The target was nitrate reductase from Alphaproteobacteria, possibly a single domain of it.

Target sequence: MKNLFARRAAPGRAAEVKAWVIQHLALTDDDLVTVAELACHEPGCPPVETVVTVHGSDGSRRTWCVHRALADIDEGDVTTALSGD

Starting antibody Fv, with VH and VL each numbered sequentially: VH: DVQLQESGPSLVKPSQTLSLTCSVTGDSIKPGIWSWIRKFPGNRLEYMGYVLSDGSTFYNPSLKSRISITRDTSKNQYYLDLNSVTTEDTATYYCANLALGYWGQGTLVTVSA VL: DIVLTQSPATLSVTPGNSVSLSCRASQSVRNNLHWYQQKSHESPRLLIKFASTSMSGIPSRFSGSGSGTDFTLSINSVETEDFGMYFCQQSSSSPYTFGGGTKLEIK

Computed backbone of the complex, before any changes:
Amino acid sequence: MKNLFARRAAPGRAAEVKAWVIQHLALTDDDLVTVAELACHEPGCPPVETVVTVHGSDGSRRTWCVHRALADIDEGDVTTALSGD
Amino acid sequence: DVQLQESGPSLVKPSQTLSLTCSVTGDSIKPGIWSWIRKFPGNRLEYMGYVLSDGSTFYNPSLKSRISITRDTSKNQYYLDLNSVTTEDTATYYCANLALGYWGQGTLVTVSA
Amino acid sequence: DIVLTQSPATLSVTPGNSVSLSCRASQSVRNNLHWYQQKSHESPRLLIKFASTSMSGIPSRFSGSGSGTDFTLSINSVETEDFGMYFCQQSSSSPYTFGGGTKLEIK
């Protein structure tokens, strides 16, 4: 709270990303979406990246890596990542 | 083929709570972002906030102490409560899913003594 | 909050002519800029998502371009049904914000 320039994700950003994923992929309540920040060591990647995983009700699992921290991710990032599968 | 419809009072007195209902038909409420937006006299649009199907919310900081958005998935409805209204809250209120481009028809709410 | 400034406030055009509507953002929204049409007593209608992607059912005379801070909605050969208000909206940063609108009217 003392760092006015901290780049923390707004409360609910992860839930917002989940909602974008659900809408874009037309998922149902039987699918599980997880959103996490993980260290990224790839060239041109920020220190952390956002990783989205969908656990389908059919047992499938799909993962996308978005080279942006959760605080910086937007709807366009999510849509682009999911379309580029 | 998803339809949104606002309902609630058209007149609210200052200091009261404005309460509106958005009914979603055509499909069940899918997981998604379900929003309230208002349009003031003079055509200014303000995004008020959202609720997700799991109950998670986001509120515009300009309204955070006064706003509550909730949902009832069994009725395919979500709700707006705006506390302590003043005449500056007079506007047309829309429920919407912006990502999918679905909007209700809008309901004018006048705040007047 | 990200401010979206639309210009001109009013644009008068003779049907058949082409026009461009401007939306400028106070900071980069990358491609997270969307365009709506709102006619009198109607709800906003989403025309363009992500700066340039036309929604299903939108006439081909509507197109969007731009990225970052400068965006344009172009209407080739304006038809009488096109008159009304046009708004841009950003979804890059919360809270989402709308521009003040451009009124397109018959000359």

All structures and effects described here are unverified predictions from a structural model, not measurements.

Variant 1 changed VL phenylalanine 50 to threonine and VL serine 94 to tyrosine. With these mutations applied, binding was presumably reduced. In the parent sequence, VL Phe50 in CDR-L2 lay against the target's Glu75, Gly76 and Thr79, while VL Ser94 in CDR-L3 only grazed target Arg13. The variant had no reliable pose, but threonine was probably too small to cover the same surface as the ring.

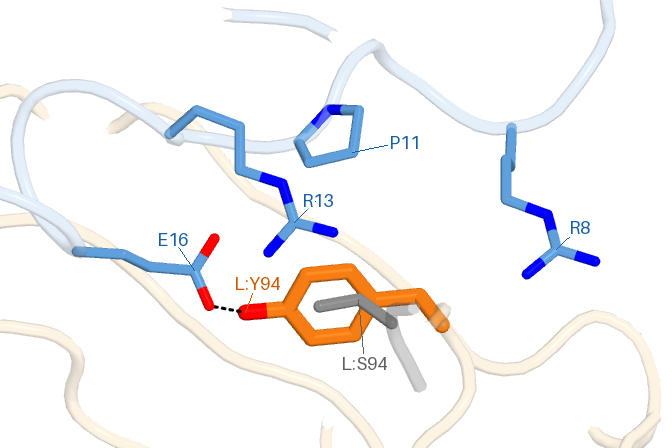
VL serine 94 to tyrosine, with the old side chain in gray, the new in orange, and target Arg8, Pro11, Arg13 and Glu16 in blue. In every panel, a dashed line is a polar contact in that particular model; the text goes by what most predictions agree on, which may be fewer bonds.

Variant 2 changed VH proline 31 to leucine and VL tyrosine 96 to arginine. In our computational screen, the pair was predicted to weaken binding. VH Pro31 in CDR-H1 had rested on target Ile22, and VL Tyr96 in CDR-L3 had hydrogen-bonded to target Glu16. Arginine could in principle pair with that glutamate, but the model found no dependable placement for the complex.

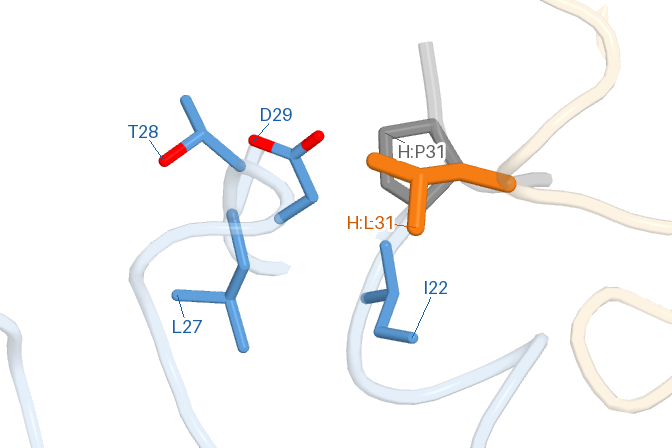
VH proline 31 to leucine, with target Ile22, Leu27, Thr28 and Asp29.

Variant 3 changed VH proline 31 to isoleucine and VH leucine 100 to asparagine. Its modelled bond with the target was weaker than that of the parent sequence. VH Leu100 in CDR-H3 had only brushed target Gln23, and the new pose was uncertain. Isoleucine, like leucine, lacks proline's backbone constraint, so CDR-H1 may have loosened.

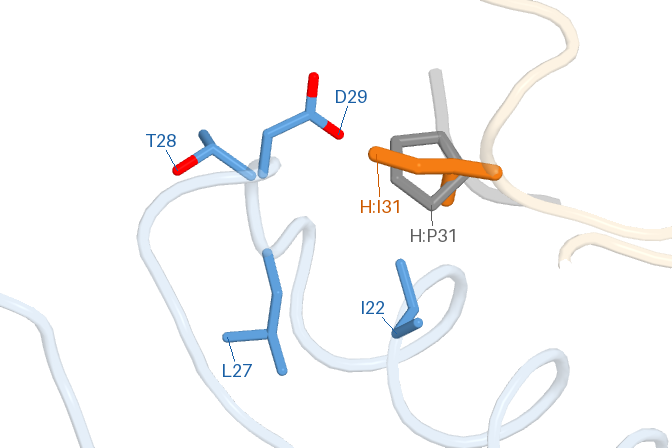
VH proline 31 to isoleucine, with target Ile22, Leu27, Thr28 and Asp29.

Variant 4 combined VH proline 31 to isoleucine with VL arginine 30 to histidine. It was flagged for a possible large affinity loss. VL Arg30 in CDR-L1 had formed salt bridges with target Asp74 and Asp77, despite lying against the like-charged target Arg68. No trustworthy pose emerged. The shorter, mostly neutral histidine probably could not replace those bridges, which might explain a steeper drop than in variant 3.

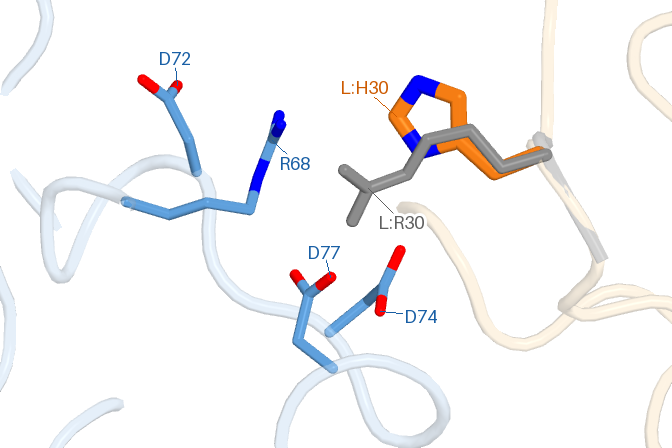
VL arginine 30 to histidine, laid onto the parent's pose, with target Arg68, Asp72, Asp74 and Asp77.

Variant 5 changed VH tyrosine 50 to serine and VL tyrosine 96 to phenylalanine. With both applied, binding was presumably much reduced. VH Tyr50 in CDR-H2 had packed against target Glu16, the residue that also accepted VL Tyr96's hydrogen bond. The complex could not be placed reliably, but removing one partner's ring and the other's hydroxyl plausibly left the glutamate unsupported.

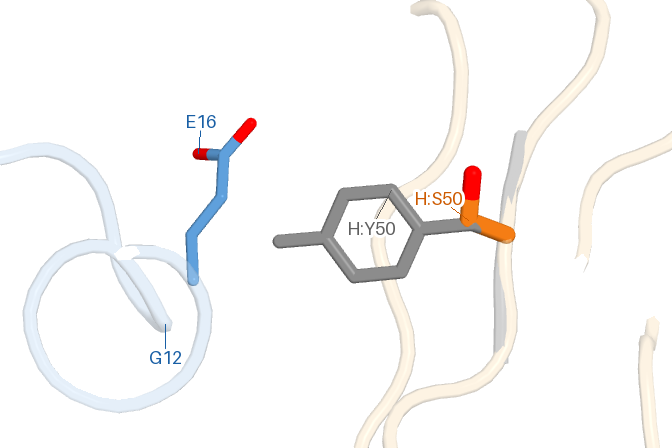
VH tyrosine 50 to serine, laid onto the parent's pose, with target Gly12 and Glu16.

Variant 6 changed VH tyrosine 50 to lysine and VL phenylalanine 50 to tyrosine. The screen predicted that this would weaken binding sharply. Lysine offered a complementary charge for target Glu16, while tyrosine added a hydroxyl to the ring that had covered target Glu75, Gly76 and Thr79. Without a credible pose, contacts could not explain the loss.

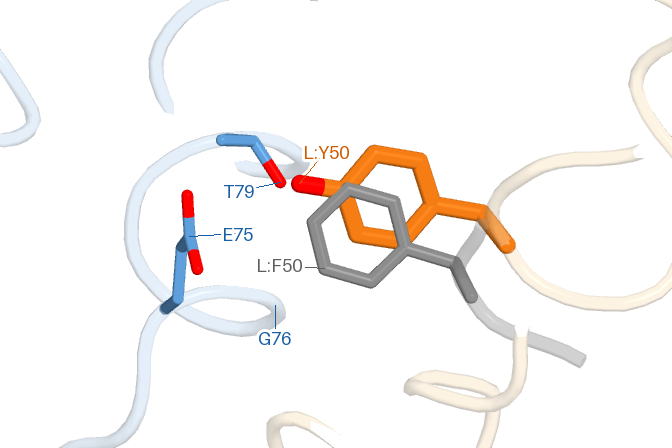
VL phenylalanine 50 to tyrosine, with target Glu75, Gly76 and Thr79.

Variant 7 changed VH isoleucine 33 to leucine and VH serine 56 to aspartate. Its predicted bond with the target was about as strong as the parent's. In CDR-H1, leucine kept isoleucine's packing against the target's helical Ala19 and Trp20 and its backbone hydrogen bond to Gln23, as suited a similarly sized hydrophobic residue. VH position 56 in CDR-H2 still only skimmed target Ala15, and VL Ser94 gained a hydrogen bond to target Glu16. The starting design remained the parent sequence.

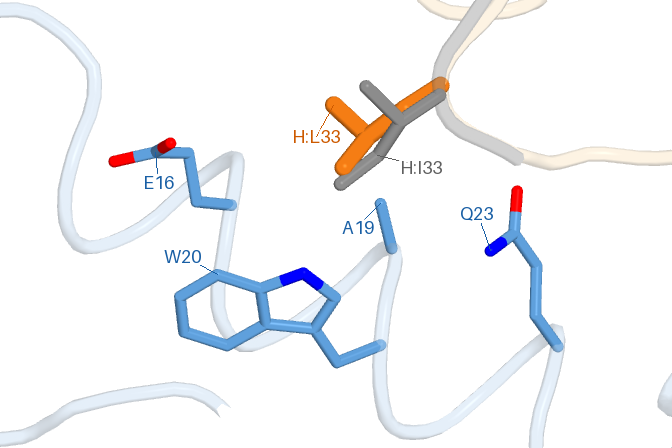
VH isoleucine 33 to leucine, with target Glu16, Ala19, Trp20 and Gln23.

Variant 8 changed VH serine 56 to isoleucine and VL serine 92 to histidine. It was flagged for a possible affinity gain. In CDR-L3, serine had hardly reached target Asp74, whereas the longer histidine hydrogen-bonded to it and made a backbone hydrogen bond with target Arg13. VL Arg30 also gained a hydrogen bond to the backbone of target Asp72. VH Ile56 stayed peripheral, so the histidine seemed the likelier contributor. Both mutations entered the parent sequence.

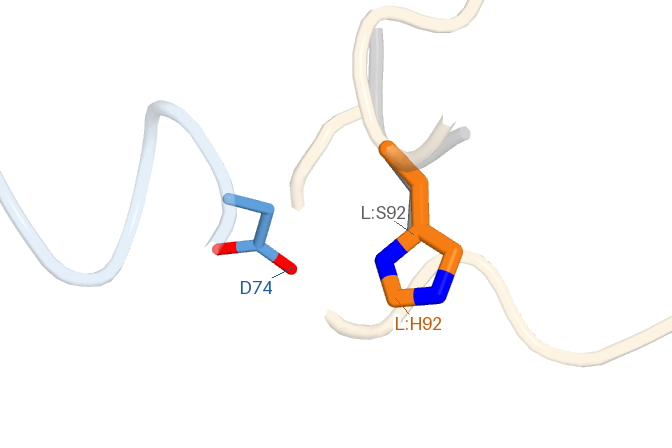
VL serine 92 to histidine, with target Asp74.

Variant 9 changed VH isoleucine 33 to threonine and VH asparagine 97 to arginine. With these applied, binding was presumably far weaker. VH Ile33 had covered target Ala19 and Trp20, and both it and VH Asn97 in CDR-H3 had hydrogen-bonded to target Gln23. The pose became uncertain. Threonine offered less hydrophobic surface, and arginine may have been too long for asparagine's place.

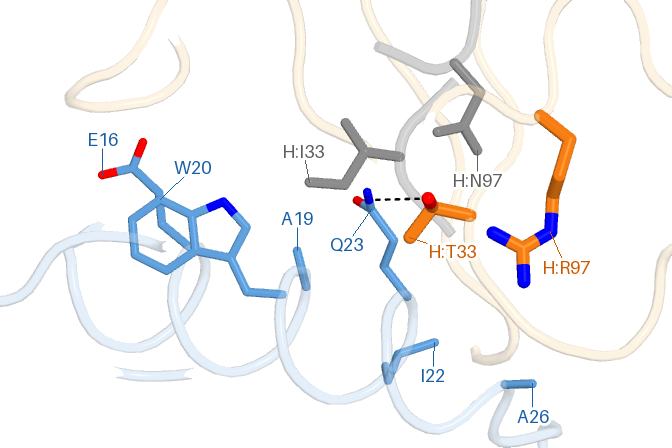
VH isoleucine 33 to threonine and VH asparagine 97 to arginine, with target Glu16, Ala19, Trp20, Ile22, Gln23 and Ala26.

Variant 10 changed VL histidine 92 to asparagine and VL serine 94 to tyrosine. Our screen predicted much weaker binding. Asparagine made no lasting contact where histidine had engaged target Arg13 and Asp74. Tyrosine kept the hydrogen bond that VL Ser94 now made to target Glu16 and added packing there. However, VL Asn32, Phe50 and Ser91 lost their contacts with target Gly76, Thr79 and Glu75, respectively, suggesting that VL had shifted on this patch.

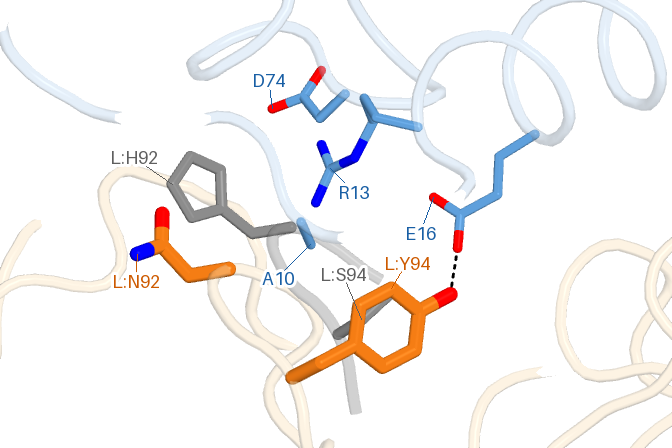
VL serine 94 to tyrosine and VL histidine 92 to asparagine, with target Ala10, Arg13, Glu16 and Asp74.

Variant 11 changed VH isoleucine 33 to threonine and VL serine 91 to alanine. Its computed bond with the target was far weaker than the parent's. Threonine lost the packing on target Ala19 and Trp20 and retained only a glancing contact with Gln23. In CDR-L3, alanine lacked the hydroxyl with which serine could bond to target Glu75, and it merely grazed Asp74. Either loss could have mattered.

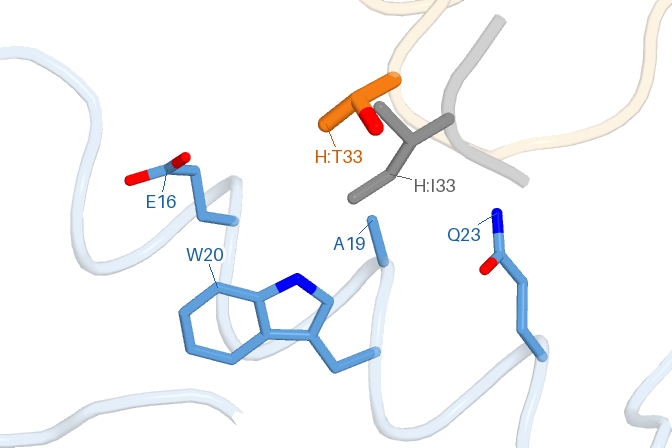
VH isoleucine 33 to threonine, with target Glu16, Ala19, Trp20 and Gln23.

Variant 12 changed VL asparagine 32 to glutamine and VL histidine 92 to aspartate. The flag was for a possible large affinity loss. VL Asn32 in CDR-L1 had hydrogen-bonded to target Asp74 and the Gly76 backbone, and VL His92 had also held Asp74. No dependable pose was found. Glutamine's extra length may have spoiled the fit, and aspartate probably faced repulsion from this acidic stretch.

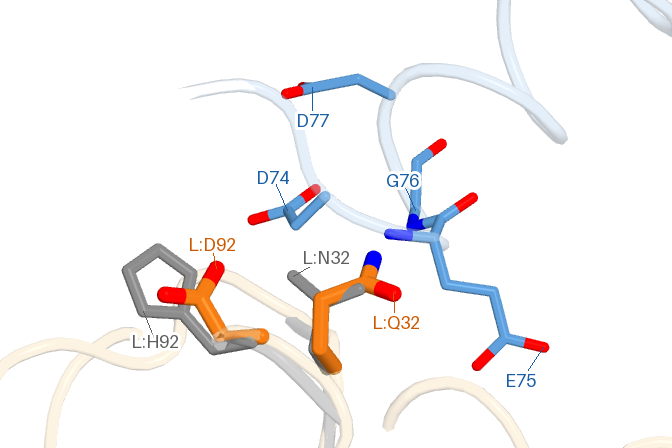
VL asparagine 32 to glutamine and VL histidine 92 to aspartate, laid onto the parent's pose, with target Asp74, Glu75, Gly76 and Asp77.

Variant 13 changed VH isoleucine 33 to leucine and returned VL histidine 92 to serine. With this pair applied, binding was presumably reduced. Serine only brushed target Arg13 and Asp74, without histidine's hydrogen bonds. Leucine had been tolerated in variant 7, which pointed to the histidine's removal as a cause. This time, though, leucine packed against target Glu16 and Ala19 and gave up Trp20 and Gln23, so it may have contributed.

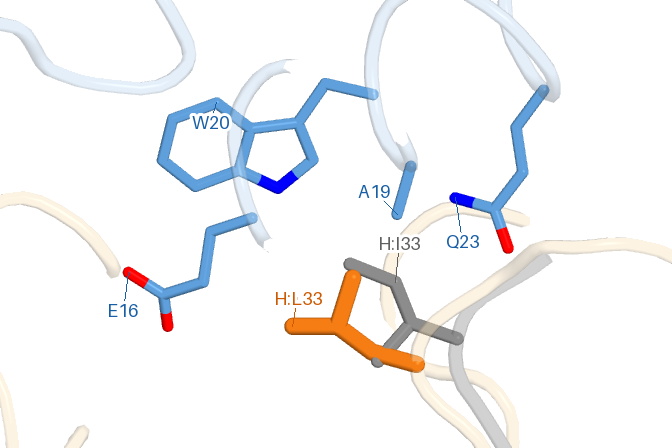
VH isoleucine 33 to leucine, with target Glu16, Ala19, Trp20 and Gln23.

Variant 14 changed VH alanine 99 to glutamine and VL serine 91 to arginine. In the computational screen, these mutations were predicted to strengthen binding. In CDR-H3, alanine had scarcely met target Gln23 and Glu75, whereas glutamine packed against Glu75. Arginine replaced serine's hydrogen bond to that glutamate with a salt bridge, while framework VL Lys49 lost its own bridge to it. Engaging Glu75 from both chains apparently outweighed that loss, and both mutations joined the parent sequence.

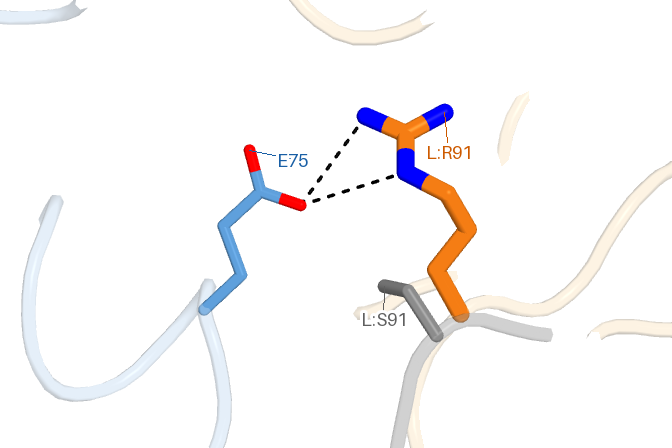
VL serine 91 to arginine, with target Glu75.

Variant 15 changed VL asparagine 31 to tyrosine and VL histidine 92 to arginine. Its predicted bond with the target was weaker than the parent's. In CDR-L1, tyrosine lost asparagine's faint contact with target Gly76 and Thr80. Arginine traded histidine's hydrogen bond to target Asp74 for a salt bridge and also bonded to the Asp72 backbone. Meanwhile, VL Arg30 lost that same backbone bond and its packing on target Arg68. The two arginines may have competed for one site.

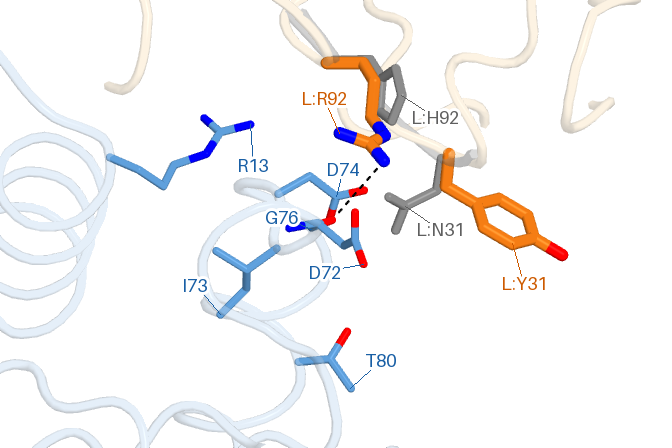
VL histidine 92 to arginine and VL asparagine 31 to tyrosine, with target Arg13, Asp72, Ile73, Asp74, Gly76 and Thr80.

Variant 16 changed VH glycine 32 to valine and VH tyrosine 50 to arginine. It was flagged for a possible affinity gain. In CDR-H1, glycine had barely reached target Gln23. Valine packed against Ala19, Ile22 and Gln23 on the target helix and made a backbone hydrogen bond to Gln23, although VH Pro31 lost contact with Ile22. Arginine turned the hydrogen bond and packing that tyrosine had by then formed with target Glu16 into a salt bridge, and VH Phe58 settled against target Gly12 and Glu16. Better shape and charge matching could both have helped, and both mutations were kept.

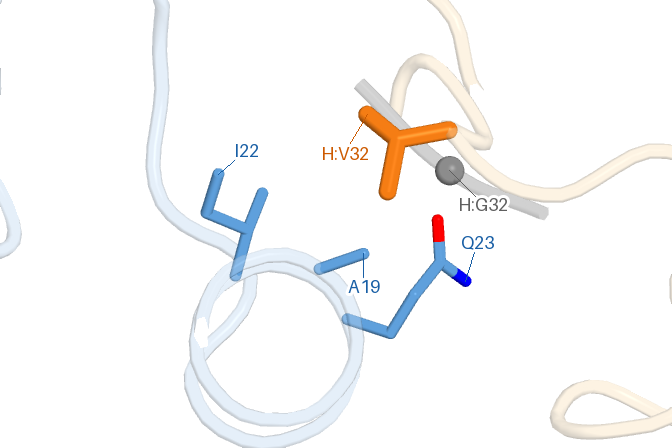
VH glycine 32 to valine, with target Ala19, Ile22 and Gln23.

Variant 16 was the best design overall, with a confidently modelled interface and much stronger predicted binding than the start. It carried VH Val32, Arg50, Ile56 and Gln99, and VL Arg91 and His92.

Final sequence: VH: DVQLQESGPSLVKPSQTLSLTCSVTGDSIKPVIWSWIRKFPGNRLEYMGRVLSDGITFYNPSLKSRISITRDTSKNQYYLDLNSVTTEDTATYYCANLQLGYWGQGTLVTVSA VL: DIVLTQSPATLSVTPGNSVSLSCRASQSVRNNLHWYQQKSHESPRLLIKFASTSMSGIPSRFSGSGSGTDFTLSINSVETEDFGMYFCQQRHSSPYTFGGGTKLEIK

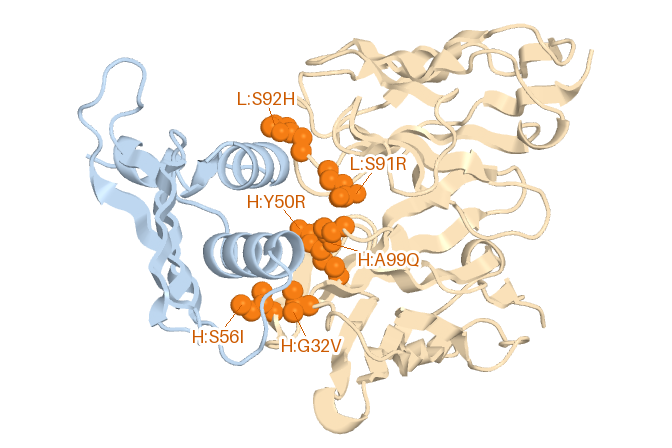
The whole final complex, with the target in pale blue, the binder in pale orange and the side chains that differ from the start as orange spheres.

Because mutations came in pairs, preferences at single positions remained inferences. On the target helix bearing Ala15, Ala19, Ile22 and Ala26, the predictions favored hydrophobic side chains: VH Ile29, Val32, Ile33 and Leu52, with a backbone hydrogen bond to target Gln23. Target Glu16 was best served by VH Arg50, with VH Phe58 alongside. Positive charge alone was no guarantee, since the variants with lysine at VH 50 or arginine at VL 96 lost predicted affinity.

On the acidic stretch from target Asp72 to Asp77, the predictions favored cations and hydrogen-bond donors of suitable reach. VL Arg30 bridged Asp74 and Asp77, VL Asn32 and His92 hydrogen-bonded to Asp74, and VL Arg91 and VH Gln99 held Glu75. VL Phe50 supplied a flat, nonpolar cover for Glu75, Gly76 and Thr79.

The predictions argued against threonine at VH 33, leucine or isoleucine at VH 31, and tyrosine at VL 94. They also disfavored replacing VL Arg30, Asn32, Phe50 or Tyr96, or exchanging VL His92 for a smaller polar residue, an acid or another arginine near VL Arg30.